Nanobody substitutions against a Paxillus involutus protein

The target was the Retrotransposon Copia-like N-terminal domain-containing protein from Paxillus involutus ATCC 200175.

Target sequence: MSPSDTLRPEEILTGPNNYEIWKVRISAKLRVEKVFGVVSGTDIKPAPSTLITSSDIREWQERDEKAHGIIQIRISDSLLMKTRNEPSSKELLHGVTLVCST

Starting nanobody, numbered sequentially along the chain: EVQLQASGGGLVQAGGSLRLSCAASRSISTLYEIGWYRQAPGKQRELVASINFLDVLNYPDSVKGRFAISRDNAENTVYLQMNSLKPEDTAVYYCNTKLTSRRSFWGQGTQVTVSS

Folding the sequences together gives this model.
């Protein structure tokens, strides 16, 4: 059967009970989409300089926005509301981690 | 607020090893980042090793392959294993934690002295 366009219930983070397997799944998805580095911190946002163009910064922002969206559609409405103001995908994932740890 | 205490420093001959410990006053499993920094007299404080909440490690080239950071969440302790020590590694070593990306805390340092 072809992969569903709709996420399965077990793919949505609801709390501490499914956090560990969710973390593995989200990391895999972010790697497949080539945006894990923005979340992990290995792909650092370029600082403005004579060698760094606005295009380089925008491309980083696009990767961060993609990672952010991938995470947001895989968390419950309650978690989404608690983390809606996080300014980056790395901070979003950390905010989710804090809520789901005991 | 996180209280941090670095320990394990001392005098060691070049080529030797030391293991530093950083005990935290609260759980370290969800800290945004925790790391080791050092400052030699007259120099800026510099990163030596860090580990983040996703277990991603970071080392500057000057110590890569010689130093290893690890953590023990059950003991709320972060370690720095320093091998193949050189005189230029002589410094006060500090641990630092970021509880969030915007809230950072420093511990008191521990002296490491590497004699030739």
């Amino acid at each position: 059967m072809s992969p569903s366009d709709t996420l399965r219930p077990e793919e949505i983070l609801t709390g501490p009970n499914n956090y560990e397997i969710w973390k593995v799944r989200i990391s895999a998805k972010l790697r497949v989409e080539k945006v894990f580095g923005v979340v992990s911190g290995t792909d650092i946002k370029p600082a403005p300089s004579t060698l760094i163009t606005s295009s380089d910064i925008r491309e980083w922002q696009e990767r961060d926005e993609k990672a952010h969206g991938i995470i947001q559609i895989r968390i419950s409405d309650s978690l989404l509301m608690k983390t809606r103001n996080e300014p980056s995908s790395k901070e979003l994932l950390h905010g989710v981690t804090l809520v789901c740890s005991t | 607020e996180v209280q941090l205490q670095a320990s394990g420093g001392g005098l060691v001959q070049a080529g030797g090893s030391l293991r530093l410990s950083c005990a935290a006053s609260r759980s370290i499993s969800t800290l945004y980042e925790i790391g080791w920094y050092r400052q030699a007299p007259g120099k800026q404080r510099e990163l030596v090793a860090s580990i983040n909440f996703l277990d991603v490690l970071n080392y500057p080239d000057s110590v890569k392959g010689r130093f290893a950071i690890s953590r023990d969440n059950a003991e709320n302790t972060v370690y720095l294993q320093m091998n193949s020590l050189k005189p230029e590694d002589t410094a006060v070593y500090y641990c630092n934690t970021k509880l969030t990306s915007r809230r950072s805390f420093w511990g008191q340092g521990t002296q490491v002295t590497v004699s030739s």

Nothing was measured experimentally; all structures and binding effects were computed predictions.

Step 1 made Y32I in the binder's CDR1, and predicted affinity was much lower. Tyr32 had rested against target Lys90 and His94, with a backbone hydrogen bond to His94. The variant could not be placed reliably, suggesting that a short, branched side chain was a poor replacement for the broad ring. The starting sequence remained the working design.

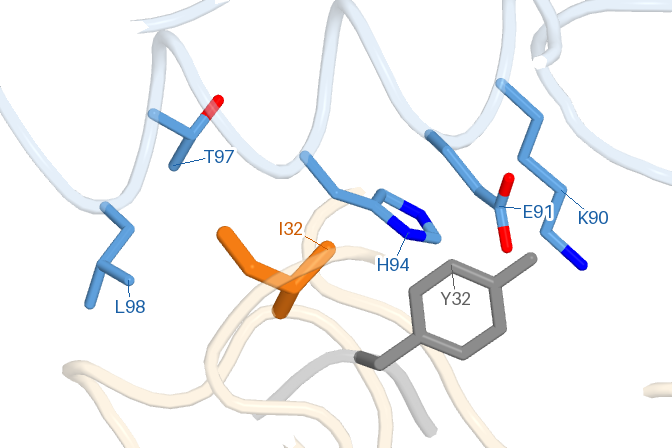
Y32I near target Lys90, Glu91 and His94, with the old side chain gray, the new one orange and target residues blue. Dashes in these pictures mark polar contacts in a single prediction; the text follows the consensus of the predictions, so the two can differ.

Step 2, N52F in CDR2, was predicted to be damaging and was dropped. Asn52 had hydrogen-bonded to the backbone of target Ser40. A phenyl ring cannot make that bond, which may explain why no dependable binding arrangement emerged.

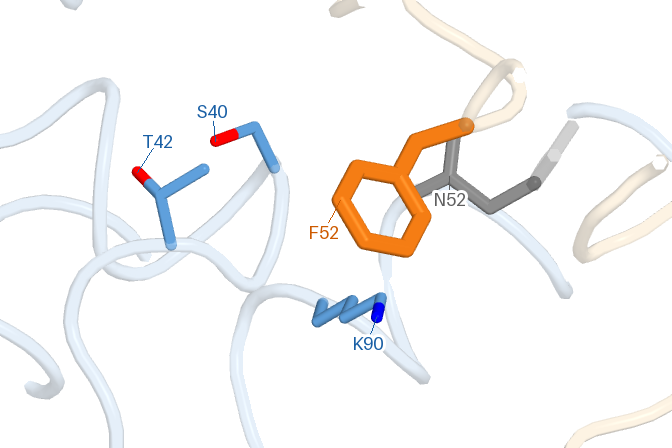
N52F beside target Ser40, Thr42 and Lys90.

In step 3, F53R in CDR2 was predicted to destabilize the complex severely. Phe53 had lain against Lys90, Leu93, His94 and Thr97 along a target helix. Arginine probably suited this partly nonpolar surface poorly and brought positive charge near Lys90, although its placement was uncertain. Phe53 stayed.

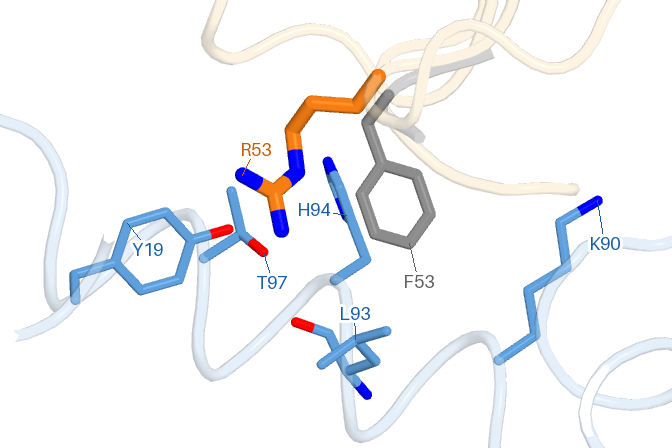
F53R overlaid on the earlier pose, with target Lys90, Leu93, His94 and Thr97.

Step 4 tried V56L in CDR2, and predicted affinity was lower. Val56 had sat against target Ser40. The longer leucine may have fitted that spot less well, but its contacts could not be established, and valine was retained.

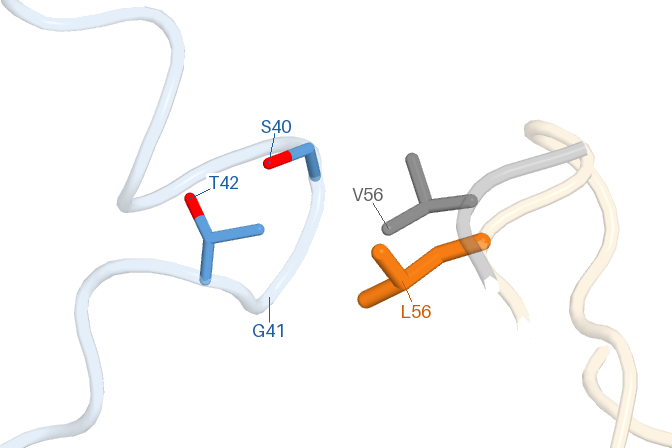
V56L next to target Ser40, Gly41 and Thr42.

T100I in CDR3, step 5, was predicted to be highly damaging and was discarded. Thr100 had only grazed target His94, and the variant had no trustworthy pose. So light a contact did not explain so large a loss.

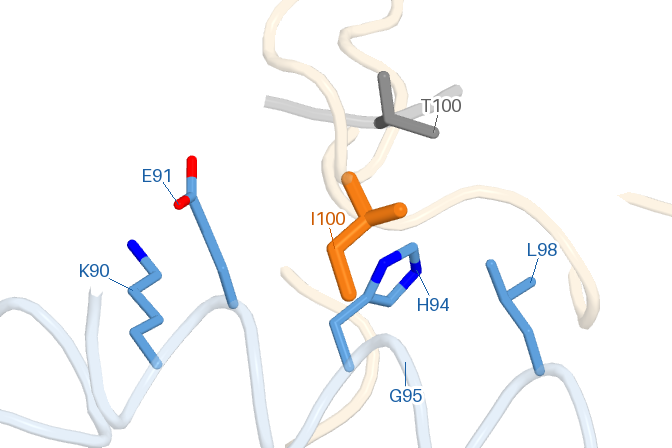
T100I superimposed on the earlier pose, near target Glu91, His94 and Leu98.

Step 6 introduced L99P in CDR3, which was predicted to be advantageous. Leucine and proline both just brushed target His94, so the contacts offered no explanation. Proline restricts the backbone and may have held the loop in a useful shape. L99P entered the working design.

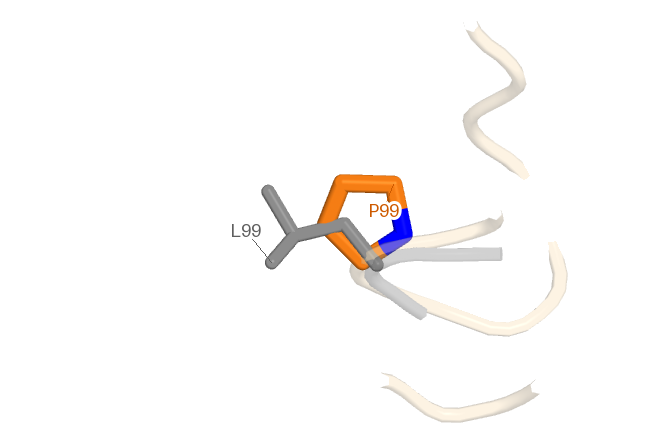
Close-up of L99P in the binder.

With T30I in CDR1 at step 7, predicted affinity was far lower than for the new working design. The backbone of Thr30 had hydrogen-bonded to target His94, whereas the variant found no reliable placement. Isoleucine offers the same backbone groups, so its added bulk or missing hydroxyl was the likelier cause. It was not kept.

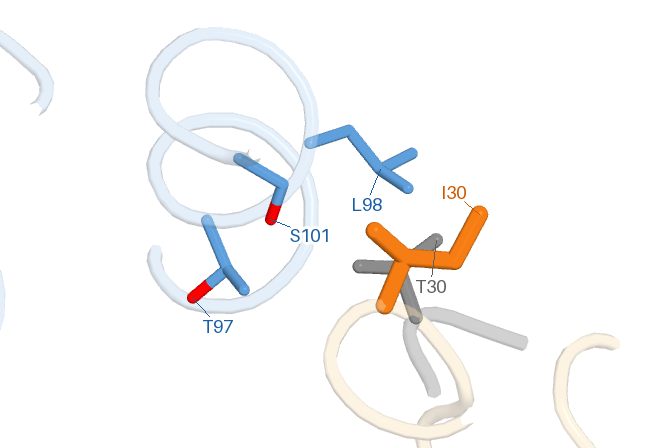
T30I alongside target Thr97, Leu98 and Ser101.

Step 8 combined T30D/L31Y/F53L across CDR1 and CDR2, and the set was predicted to destabilize the complex strongly. Previously, Thr30 had bonded through its backbone to target His94, Leu31 had skimmed that residue, and Phe53 had covered target Lys90, Leu93 and His94. The new contacts were uncertain, and no single substitution could be blamed. None was carried forward.

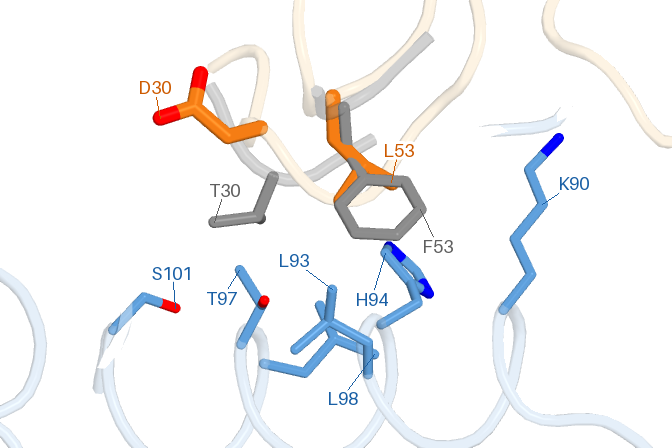
F53L and T30D overlaid on the earlier pose, with target Lys90, Leu93, His94 and Ser101.

Step 9 made T30N in CDR1, and predicted affinity was higher. Asn30 preserved the backbone hydrogen bond to target His94 and added a hydrogen bond to target Ser101, in a loop beyond the helix. The amide reaches farther than threonine's hydroxyl and, unlike isoleucine's side chain, can pair with a polar partner, which plausibly accounted for the gain. T30N joined L99P in the working design.

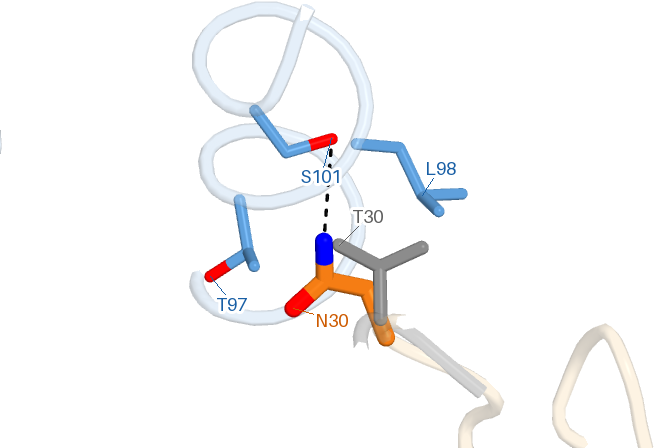
T30N with target Thr97, Leu98 and Ser101.

At step 10, N58L in CDR2 was predicted to be tolerated, with essentially no change. Asn58 had made no consistent contact with the target, and leucine only just reached target Gly41, probably burying too little surface to matter. The working design kept asparagine.

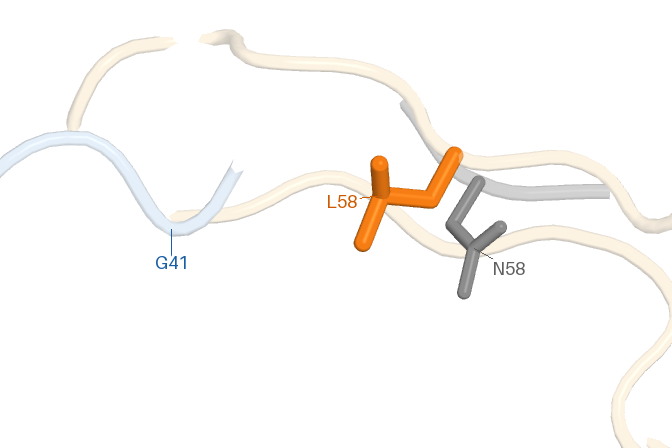
N58L near target Gly41.

Step 11 brought N30L/P99N/S101K into CDR1 and CDR3, and predicted affinity was much lower. Leu30 retained the backbone bond to target His94 and leaned on target Leu98, but lost the bond to target Ser101. Asn99 lacked proline's faint contact with His94. The binder's own Ser101 had nestled against target Glu91 and hydrogen-bonded to it, whereas Lys101 hardly met that residue despite its opposite charge.

The binder also shifted. Tyr32 lost its packing against target Glu91 and its backbone bond to His94, bonding instead to the backbone of target Val39. Phe53 left target Lys90 and formed a backbone hydrogen bond to target Lys23, against which binder Leu54 now rested. These new contacts apparently did not compensate, and the whole set was rejected.

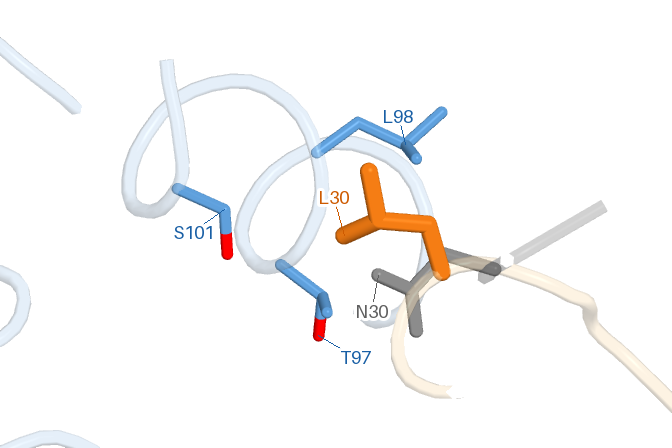
N30L beside target Thr97, Leu98 and Ser101.

N52D in CDR2, step 12, left predicted affinity about the same. Asp52 exchanged the hydrogen bond to the backbone of target Ser40 for a salt bridge with target Lys90, while binder Leu54 lost its packing against Ser40. Gains and losses seemed to cancel, suggesting that either polar interaction could serve here. Asn52 was retained.

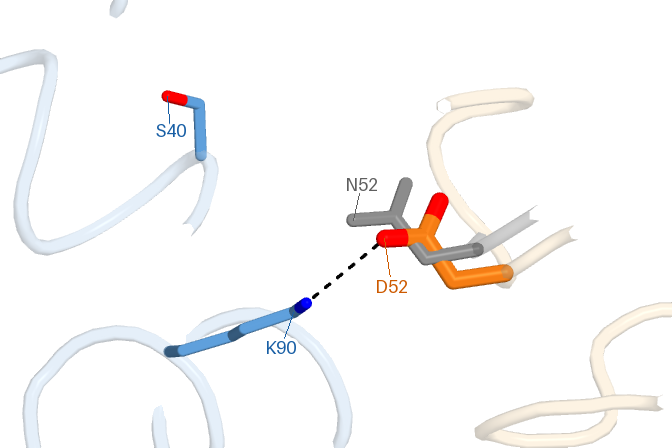
N52D with target Ser40 and Lys90.

In step 13, L31G/N52L/F53R in CDR1 and CDR2 was predicted to be very damaging and was set aside. It replaced the residues that had grazed target His94, bonded to target Ser40 and covered the helix around target Leu93, respectively, and no convincing pose resulted. F53R had been severely unfavorable alone and may have sufficed, but the other effects could not be separated.

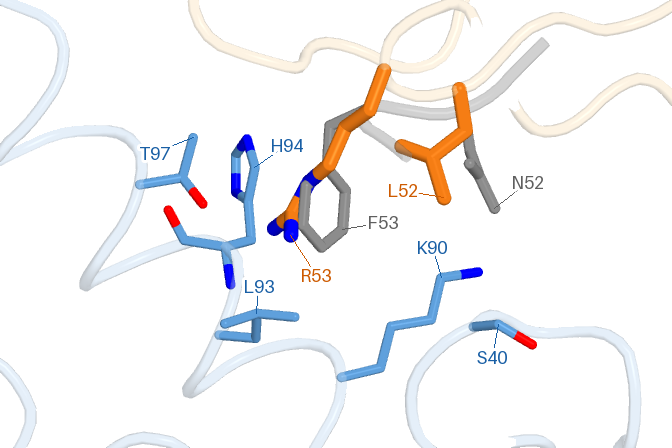
F53R and N52L superimposed on the earlier pose, with target Ser40, Lys90, Leu93 and His94.

Step 14, N30S/L31I/T100S in CDR1 and CDR3, was predicted to destabilize the complex greatly. Ser30 kept the hydrogen bonds to target His94 and Ser101, and Ile31 and Ser100 touched His94 as lightly as their predecessors had. Binder Tyr32 lost its packing against target Glu91, but the contacts otherwise gave little reason for such a drop. The working design was unchanged.

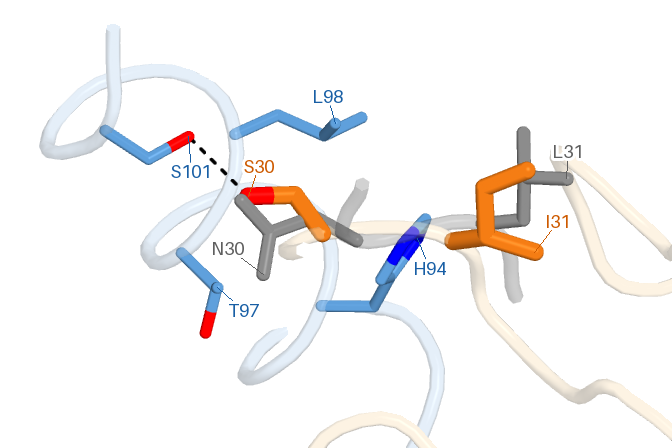
N30S and L31I near target His94, Thr97, Leu98 and Ser101.

For F53Q in CDR2 at step 15, predicted affinity was far lower. The ring that had lain across target Lys90, Leu93, His94 and Thr97 was gone, and the binder's position became uncertain. Since neutral glutamine fared badly, as arginine had, lost hydrophobic packing seemed a better explanation than charge alone. Phe53 stayed.

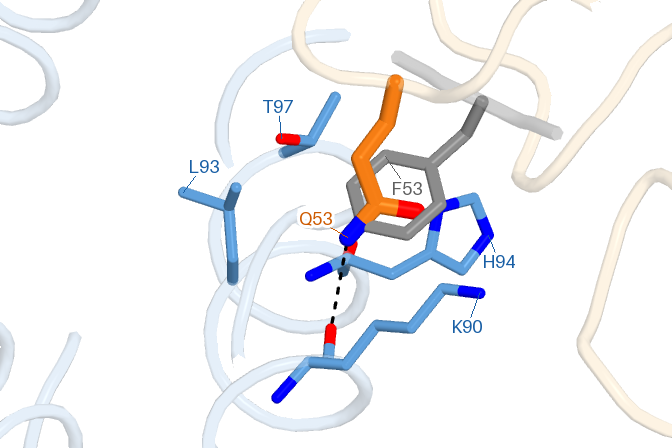
F53Q alongside target Lys90, Leu93, His94 and Thr97.

Step 16 combined L31S/V56T/N58L across CDR1 and CDR2, and the set was predicted to stabilize the complex. Thr56, close to valine in shape, still sat against target Ser40 and added a hydrogen bond to its backbone. Ser31 brushed target His94 as leucine had, and Leu58 lightly met target Gly41 and Ile44, where asparagine had lacked a steady partner. The new bond was a plausible contributor, particularly as N58L alone had been neutral, but neither V56T nor L31S was tested separately. All three were kept.

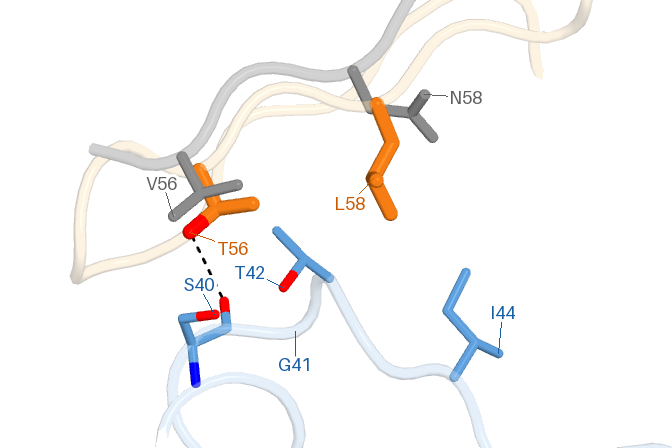
V56T and N58L with target Ser40, Gly41, Thr42 and Ile44.

The best design overall carried T30N/L31S/V56T/N58L/L99P, and its predicted affinity was much higher than that of the starting nanobody. Its confidently modelled interface also included a salt bridge from binder Arg102 to target Glu86.

Final sequence: EVQLQASGGGLVQAGGSLRLSCAASRSISNSYEIGWYRQAPGKQRELVASINFLDTLLYPDSVKGRFAISRDNAENTVYLQMNSLKPEDTAVYYCNTKPTSRRSFWGQGTQVTVSS

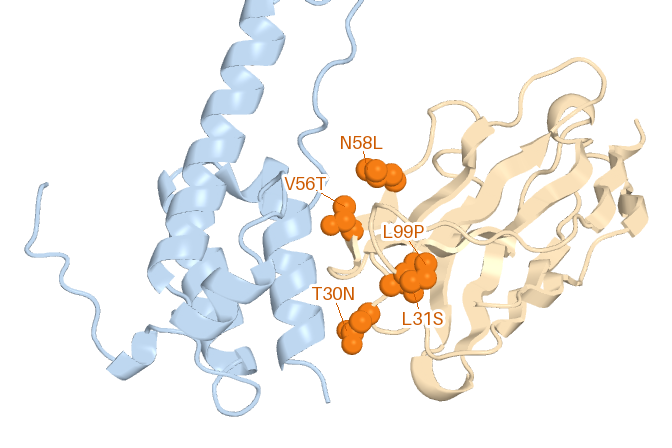
The whole final complex, with the target pale blue, the binder pale orange and side chains that differ from the start as orange spheres.

Taken together, the predictions favored a binder with the aromatic residues Tyr32 and Phe53 against the target helix running through Lys90, His94 and Thr97. Around that core they favored compact polar side chains: Asn30 reaching target Ser101, binder Ser101 meeting target Glu91, and either asparagine at position 52 for the backbone of target Ser40 or aspartate for target Lys90. Binder Leu54 supplied hydrophobic contact with target Val39 and Leu93, and Arg102 complemented target Glu86. Position 56 appeared to suit a small branched residue, with threonine in the best combination, and proline was preferred to leucine at 99.

The predictions argued against replacing the rings at binder positions 32 and 53, and against larger hydrophobic side chains at 30, 52, 56 and 100. Light contact did not mean that a position was free to vary: leucine was tolerated at 58, but position 100 was best left as threonine.